Biochemist: The target is a Trm112 family protein from Cyanophyceae.

Target sequence: MSNSALFLKFLVCPETHNPLCWADSNLIANLNVKIQHNQVKNRGGDAIIQPLEQGLLCETQNYLYPVESGIPVLLKERAIALNDISSLSID

Starting binder: QKLNSDFLSLKEVLKNPELKEMLYLFLKKNFIYIKEEAKKGRKVSFEEAFHGENAKEIKQFMKEIKNVKDEKELDKKIKRLFKEFEEEQ

Computed backbone of the complex, before any changes:
């Protein structure tokens, strides 16, 4: 098991206390398209300007936490609420 | 019986030099962001992002670094807290 995978075993979702897993590259790419069009805000209400490198999901997959240069940002206010984005893509 | 190893202890993290470095960088980055949110008037924390068996030790670390404003002092404080934990083991 890689050290990155081991480090995730030390962490939990700060909202749900459930395990974290890596978001797949397709989700990250789709989010980055929306970020480029100024369509994504974090839970703190700030517009996300920088494209995501990687992200972590909790078991419920309601929130995505950015990972920057391999370092997770596990602040609730910096997470992206995926339900809000899903409602914009009902089709 | 399958042993459940879904969570990693603080002791295990600090024994592995690569994991120890990752924890150090994690604490630094998230603490810098806490200070950025405080400038916006938001009170935020990441102390709930740890398994319950580790949460008490991490909450103590967070209390000890909470008021550190200088990045060099933050580095020294985190490393001192790691060493103190290792010596108590």
């Amino acid at each position: 098991m890689s050290n990155s995978a081991l480090f995730l075993k030390f962490l939990v979702c700060p909202e749900t206390h459930n395990p974290l897993c890596w978001a797949d590259s397709n989700l990250i790419a789709n989010l980055n398209v929306k970020i480029q069009h100024n369509q994504v805000k974090n839970r703190g209400g700030d517009a996300i300007i920088q494209p995501l490198e990687q992200g972590l999901l909790c078991e419920t997959q309601n929130y995505l936490y950015p990972v920057e240069s391999g370092i997770p940002v596990l602040l609730k206010e910096r997470a992206i609420a995926l339900n809000d984005i899903s409602s914009l893509s009902i089709d | 019986q399958k042993l459940n190893s879904d969570f990693l202890s603080l002791k295990e993290v600090l024994k592995n030099p690569e994991l120890k470095e990752m924890l150090y960088l994690f604490l630094k980055k998230n603490f810098i962001y806490i200070k950025e949110e405080a400038k916006k008037g938001r009170k935020v924390s990441f102390e709930e992002a740890f398994h319950g068996e580790n949460a008490k030790e991490i909450k103590q670390f967070m209390k000890e670094i909470k008021n550190v404003k200088d990045e060099k002092e933050l580095d020294k404080k985190i490393k001192r807290l790691f060493k103190e934990f290792e010596e108590e083991q």

Structural biologist: Every structure and outcome here comes from computer prediction rather than measurement.

Biochemist: What is the predicted effect of E48D on binding?

Structural biologist: None. The binder's loop residue Glu48 touches target Pro14 and hydrogen-bonds to His17. The shorter aspartate trades the side-chain bond for a salt bridge with target Lys76, apparently an even exchange. The starting design remains the running best.

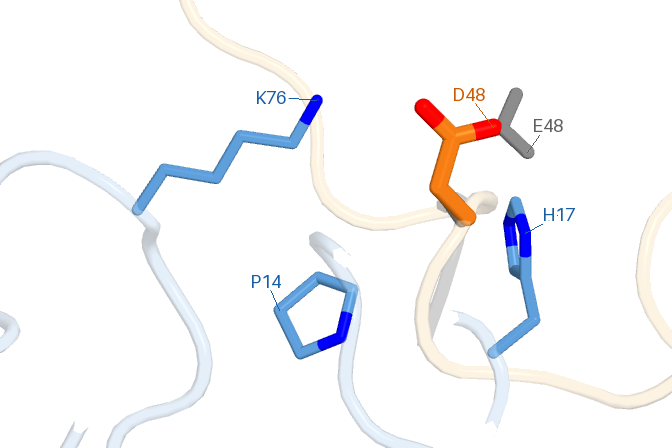
E48D, with the old side chain gray, the new one orange, and target Pro14, His17 and Lys76 blue. Dashes in these pictures mark polar contacts in a single prediction; a bond that most other predictions lack is treated as absent in the text.

Biochemist: What is the expected outcome of A49I?

Structural biologist: Probably diminished binding. Like alanine, isoleucine makes a backbone hydrogen bond with target Val12 and touches Pro14 and Leu74. But binder Val44 and Glu48 lose contacts, suggesting that the extra bulk displaces the loop.

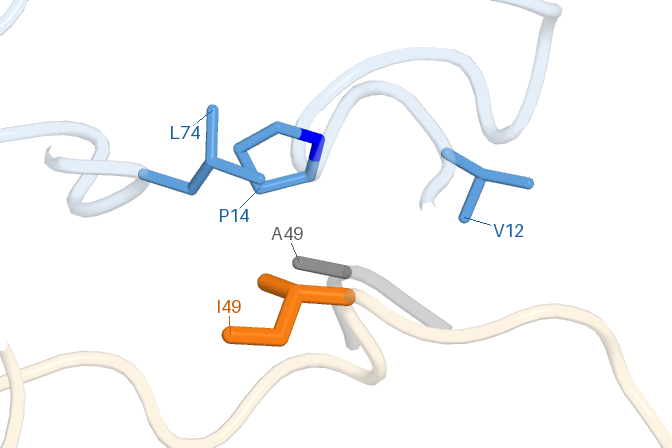
A49I beside target Val12, Pro14 and Leu74.

Biochemist: Is N16S expected to increase affinity?

Structural biologist: No change is expected. Binder Asn16, in a loop, loses its hydrogen bond to target Asn3, as does binder Glu18. These bonds seem dispensable, perhaps because water can replace them.

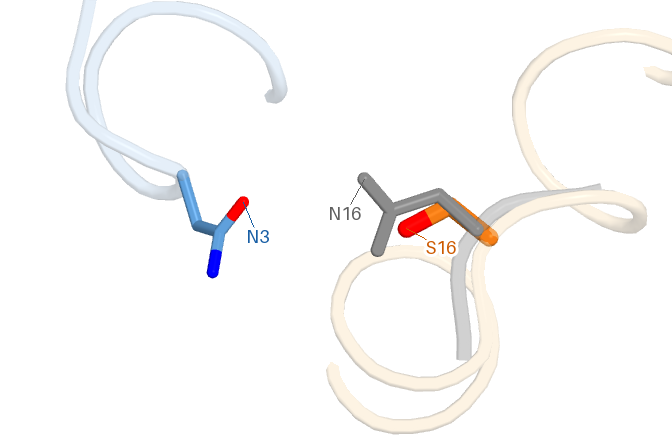
N16S beside target Asn3.

Biochemist: With L19S, would binding suffer?

Structural biologist: Yes, it is predicted to. Leu19, in the binder's second helix, rests against target Asn3, Leu6 and Phe7. Small, polar serine hardly reaches them, probably leaving a greasy surface uncovered.

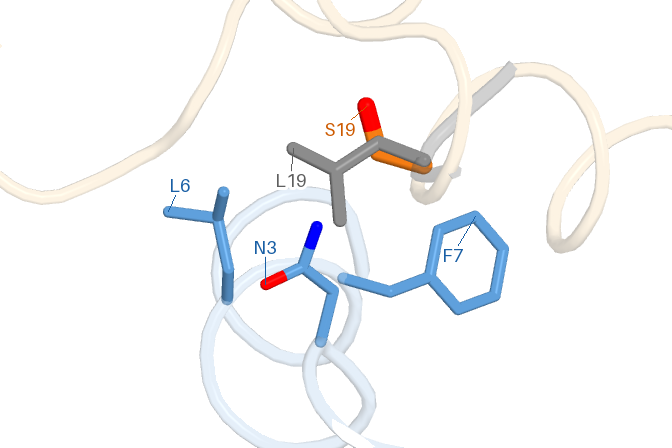
L19S beside target Asn3, Leu6 and Phe7.

Biochemist: Suppose someone swaps in V44A. Is that an upgrade?

Structural biologist: Yes, a predicted upgrade. This binder loop residue keeps its contact with target Leu75 and leaves Glu77, while binder Glu48 gains a salt bridge to target Lys76. A smaller side chain may let the loop settle better. This variant becomes the running best.

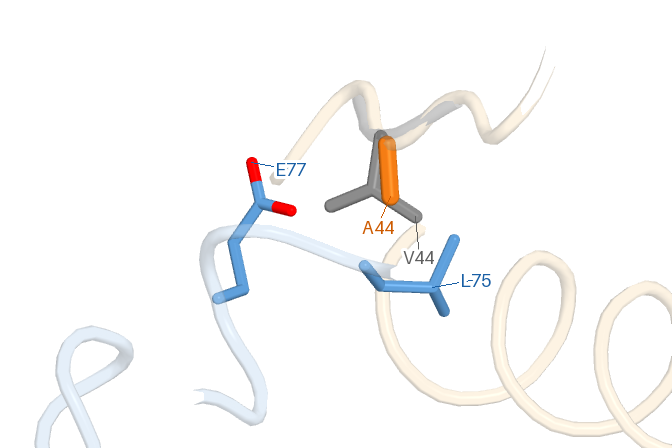
V44A beside target Leu75 and Glu77.

Biochemist: A verdict on the modelled effect of H51Y on binding?

Structural biologist: Decline. The binder's loop residue His51 hydrogen-bonds to the backbone of target Lys9 and touches Val12. Tyrosine loses the bond and only grazes Val12, which may be costly in this setting.

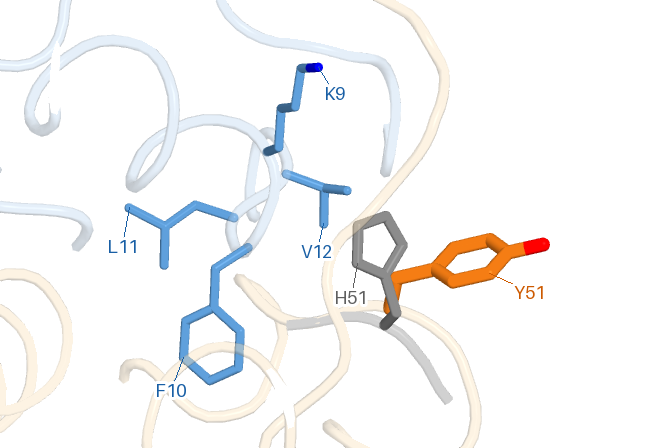
H51Y beside target Lys9, Phe10, Leu11 and Val12.

Biochemist: What should we expect from Y33A?

Structural biologist: Probably unchanged binding. Tyr33, in the binder's second helix, hydrogen-bonds to target Glu68 and lies against Val73 and Arg78. Alanine gives up nearly all of that, so the contacts don't explain the tolerance. Tyrosine stays for now.

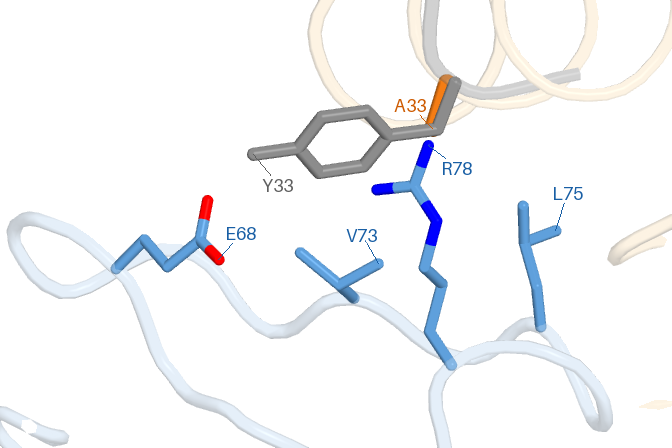
Y33A beside target Glu68, Val73, Leu75 and Arg78.

Biochemist: Are L23R, E36R, E37N and A49S together expected to raise affinity?

Structural biologist: No; a large decrease is expected. In the binder's second helix, Arg23 puts a charge where leucine met target Phe7 and Phe10, and positions 36 and 37 lose their salt bridges to target Arg78. Binder Ser49 gains a hydrogen bond to target Leu74's backbone but leaves Pro14. The blame can't be apportioned.

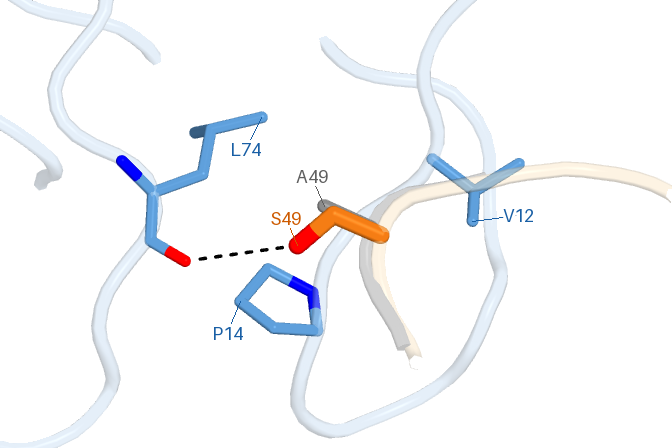
A49S beside target Val12, Pro14 and Leu74.

Biochemist: Would binding suffer with E18F, L25E, E36I and F46L?

Structural biologist: No, it is predicted to hold steady. Binder position 18 loses its hydrogen bond to target Asn3, position 36 loses its bridge to target Arg78, and position 25 still touches target Ile71. In the binder's loop, Leu46 reaches target Leu74 as well as Leu75. Gains and losses may cancel, and nothing is carried forward.

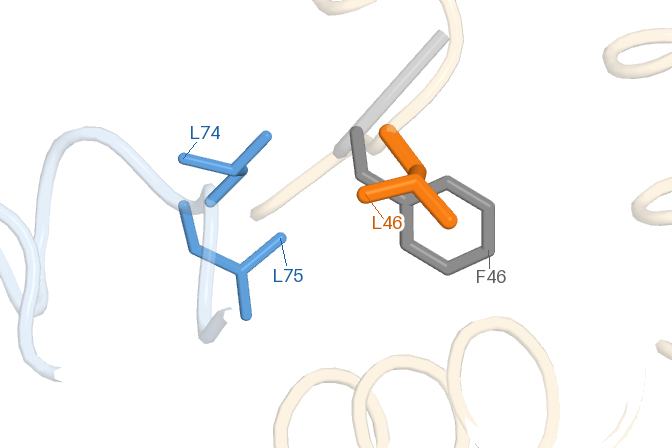
F46L beside target Leu74 and Leu75.

Biochemist: Would F50W be an upgrade?

Structural biologist: No, a predicted downgrade. Both rings meet target Phe10 and Leu11, but binder Ala44 leaves target Leu75, and the bridge from binder Glu48 to target Lys76 breaks. The larger ring probably shifts their shared loop.

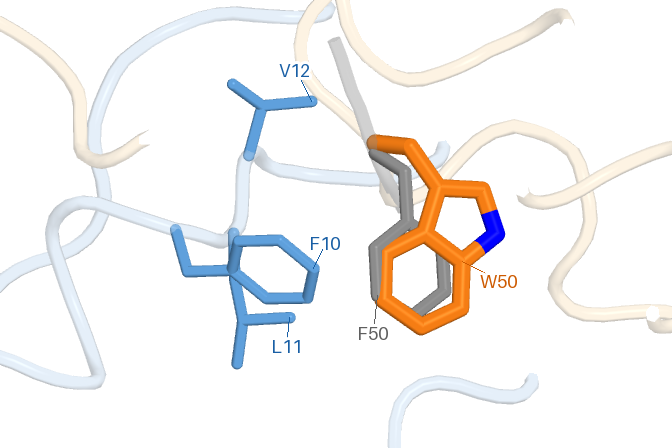
F50W beside target Phe10, Leu11 and Val12.

Biochemist: What is predicted for K29Q, N30D, Y33D and A49N together?

Structural biologist: Decline, and a steep one. Binder position 29 loses its salt bridge to target Glu68. Binder Asn30 hydrogen-bonds to the backbone of target Pro72 and Leu74, and aspartate, lacking an amide donor, does not. Binder Asp33 pairs with target Arg78, while binder Asn49 bonds to target Leu74 but leaves Pro14. No replacement is isolated.

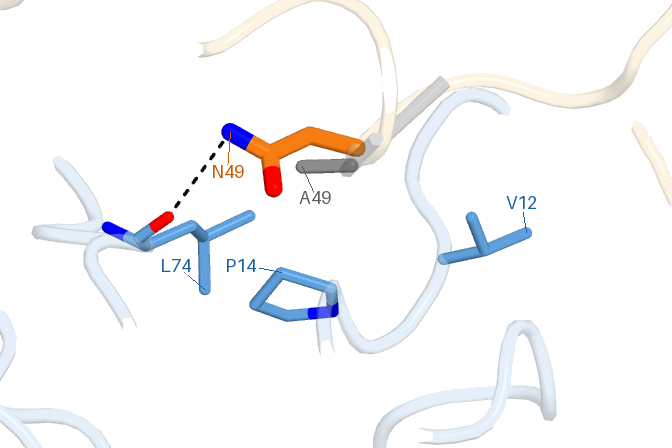
A49N beside target Val12, Pro14 and Leu74.

Biochemist: What is the expected outcome of A49V?

Structural biologist: Probably weaker binding. Valine keeps alanine's contacts with target Val12, Pro14 and Leu74, yet binder Ala44 and Glu48 lose theirs. As with isoleucine, the space seems too tight.

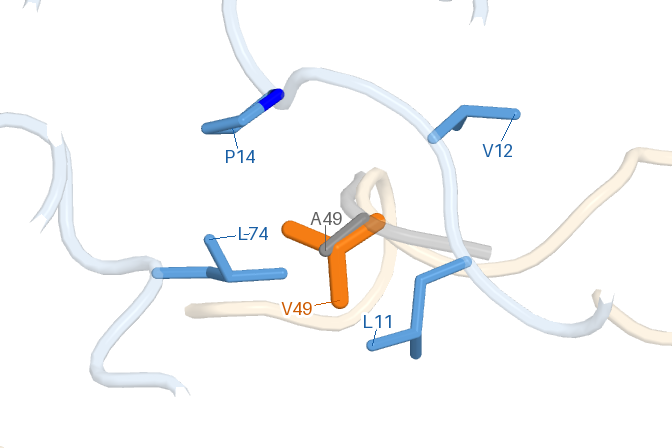
A49V beside target Leu11, Val12, Pro14 and Leu74.

Biochemist: Are F26V, Y33A, F46L and H51Y together expected to increase affinity?

Structural biologist: Yes, an increase is expected. In the binder's second helix, Val26 keeps phenylalanine's contacts with target Phe7 and Pro72 but gives up Leu11 and Leu74. Binder Leu46 now reaches target Leu74, while binder Ala33 and Tyr51 only skim the surface. Smaller side chains may let the partners sit more comfortably, but no single replacement earns the credit, and H51Y alone is unfavorable. All four enter the running best.

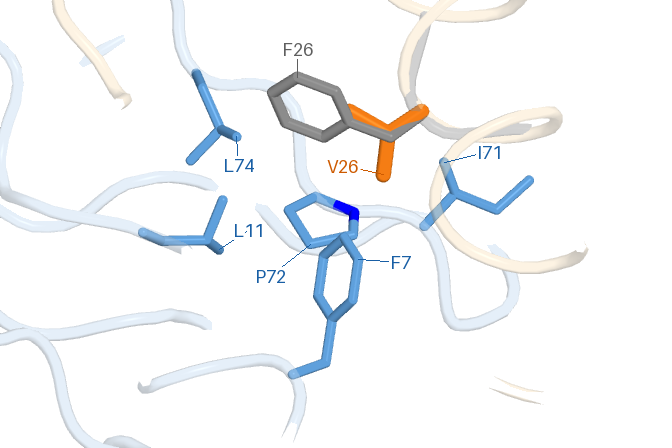
F26V beside target Phe7, Leu11, Ile71, Pro72 and Leu74.

Biochemist: If V26W, R42D, A49V and I58F are made, does binding suffer?

Structural biologist: Yes, badly, in the prediction. Binder Trp26 adds contacts with target Leu11, Ile71 and Leu74, and Phe58, in the binder's third helix, reaches target Phe10. But the binder's loop residue Arg42 bonds to target Gly44's backbone and pairs with Asp46, and aspartate does neither. Binder Val49 is already unfavorable alone. More contact need not mean a better fit.

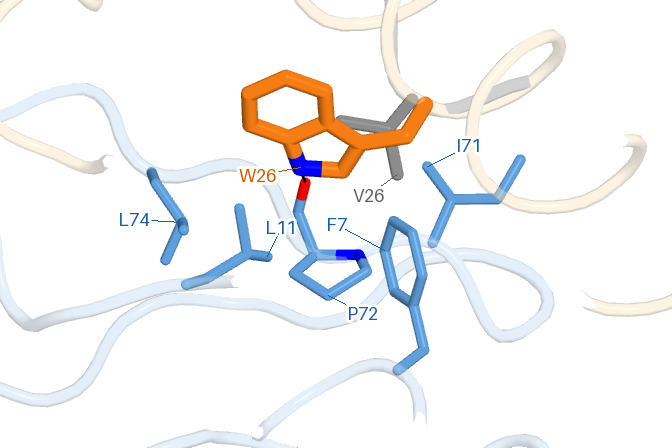
V26W beside target Phe7, Leu11, Ile71, Pro72 and Leu74.

Biochemist: Is E48D an upgrade on the new running best?

Structural biologist: No, the prediction is a wash. Either acid touches target Pro14 and pairs with Lys76, so length seems to matter little. Binder Glu48 stays.

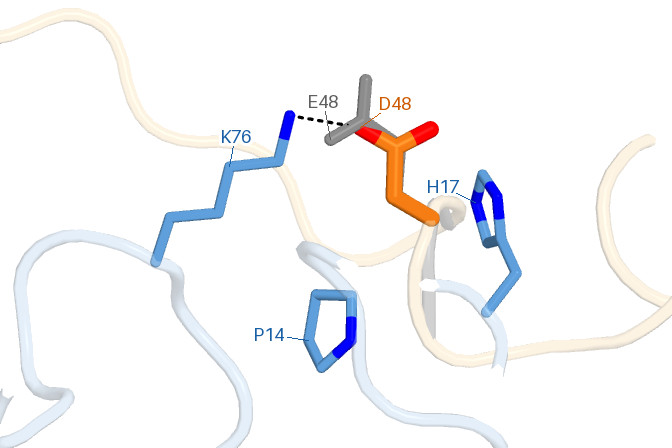
E48D beside target Pro14, His17 and Lys76.

Biochemist: A verdict on the predicted effect of E18D, L19E, R42V and L46M?

Structural biologist: Decline, a large one. Binder Asp18 loses target Asn3, and binder Glu19, despite bonding to target Ser4, places a charge against Leu6 and Phe7. Binder Val42 cannot pair with target Asp46, and binder Met46 only brushes target Leu74 and Leu75. Any of these could contribute.

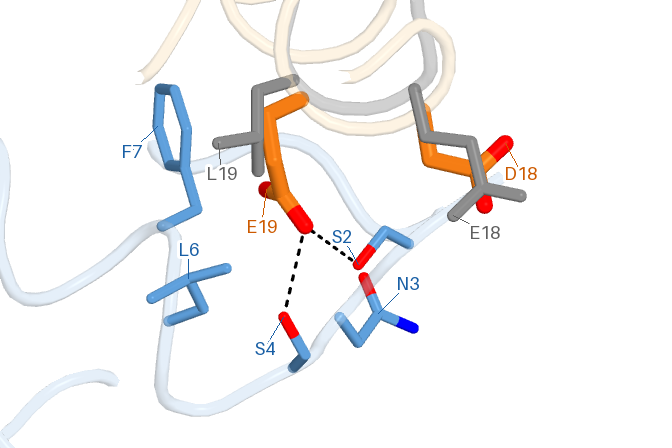
L19E and E18D beside target Ser2, Asn3, Ser4, Leu6 and Phe7.

Biochemist: What is expected from L10F, L23M, L25Q and L46V?

Structural biologist: Probably diminished binding. Position 10, in the binder's first helix, still meets target Phe10. Binder positions 23, 25 and 46 also keep their target partners: Phe7 and Phe10, Ile71, and Leu74 and Leu75, respectively. The contacts don't explain the decline.

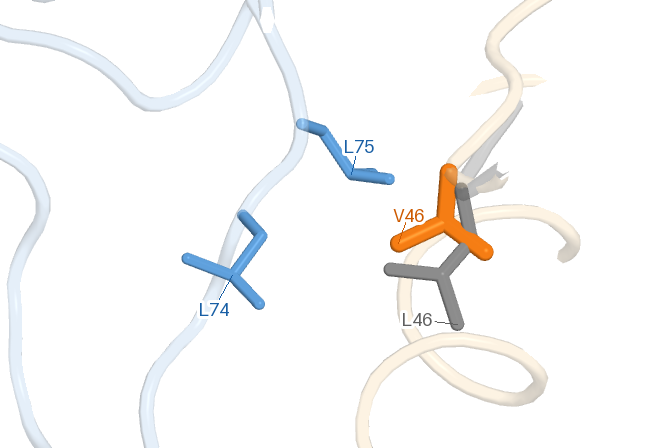
L46V beside target Leu74 and Leu75.

Biochemist: Is F7T expected to increase affinity?

Structural biologist: No change is expected. The binder's own Phe7, in a loop, touches target Val12, whereas threonine merely grazes target Lys9. The ring seems to contribute little, though it stays in the running best.

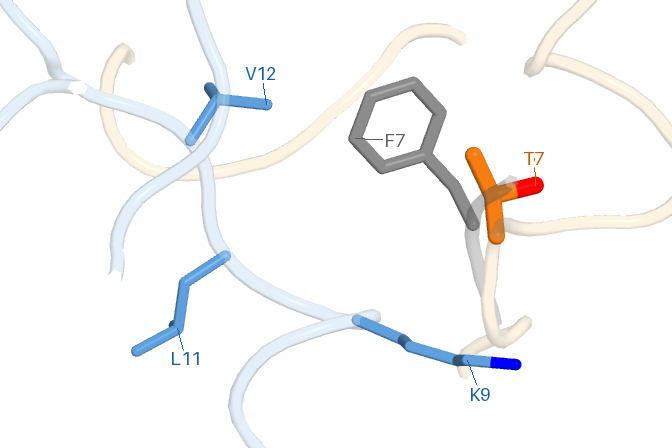
F7T beside target Lys9, Leu11 and Val12.

Biochemist: Would binding suffer with K29R?

Structural biologist: No, it is predicted to hold steady. Like lysine, binder Arg29 pairs with target Glu68 and lies against Ile71 and Val73. It also approaches the like-charged target Arg78, at no evident net cost.

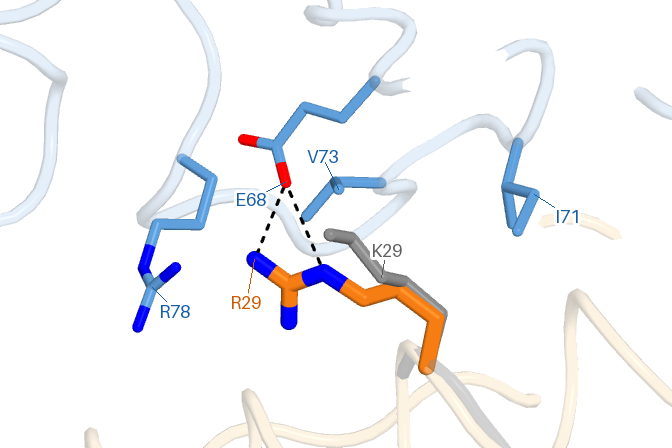
K29R beside target Glu68, Ile71, Val73 and Arg78.

Biochemist: Which design is best overall?

Structural biologist: The one carrying V44A, F26V, Y33A, F46L and H51Y. It is predicted to bind far better than the start, with a confidently modelled interface.

Final binder: QKLNSDFLSLKEVLKNPELKEMLYLVLKKNFIAIKEEAKKGRKASLEEAFYGENAKEIKQFMKEIKNVKDEKELDKKIKRLFKEFEEEQ

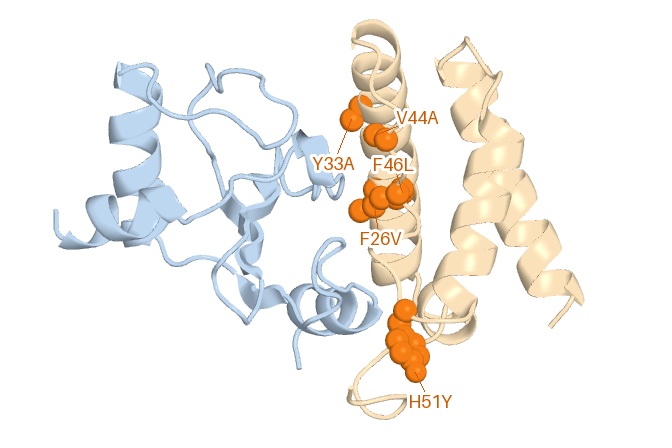
The final complex, with the target pale blue, the binder pale orange, and side chains that differ from the start as orange spheres.

Biochemist: What does this target want from a binder?

Structural biologist: The predictions favor nonpolar cover for target Leu6, Phe7, Phe10 and Leu11, supplied by binder Leu8, Leu10, Val13, Leu19, Leu23 and Phe50. Near target Pro72, Leu74 and Leu75, they favor modest side chains: alanine at binder positions 44 and 49, with Val26 and Leu46 supported only in combination.

The favored design also has binder Asn30 bonding to the target's backbone, and complementary charges: binder Lys29 for target Glu68, binder Lys40 and Arg42 for target Asp46, binder Glu36 and Glu37 for target Arg78, and an acid at binder position 48 for target Lys76. These pairings are less certain, since none is removed alone.

Binder positions 7, 16 and 33 look tolerant. The predictions argue against a polar residue at binder position 19, anything larger than alanine at 49, and tryptophan at 50.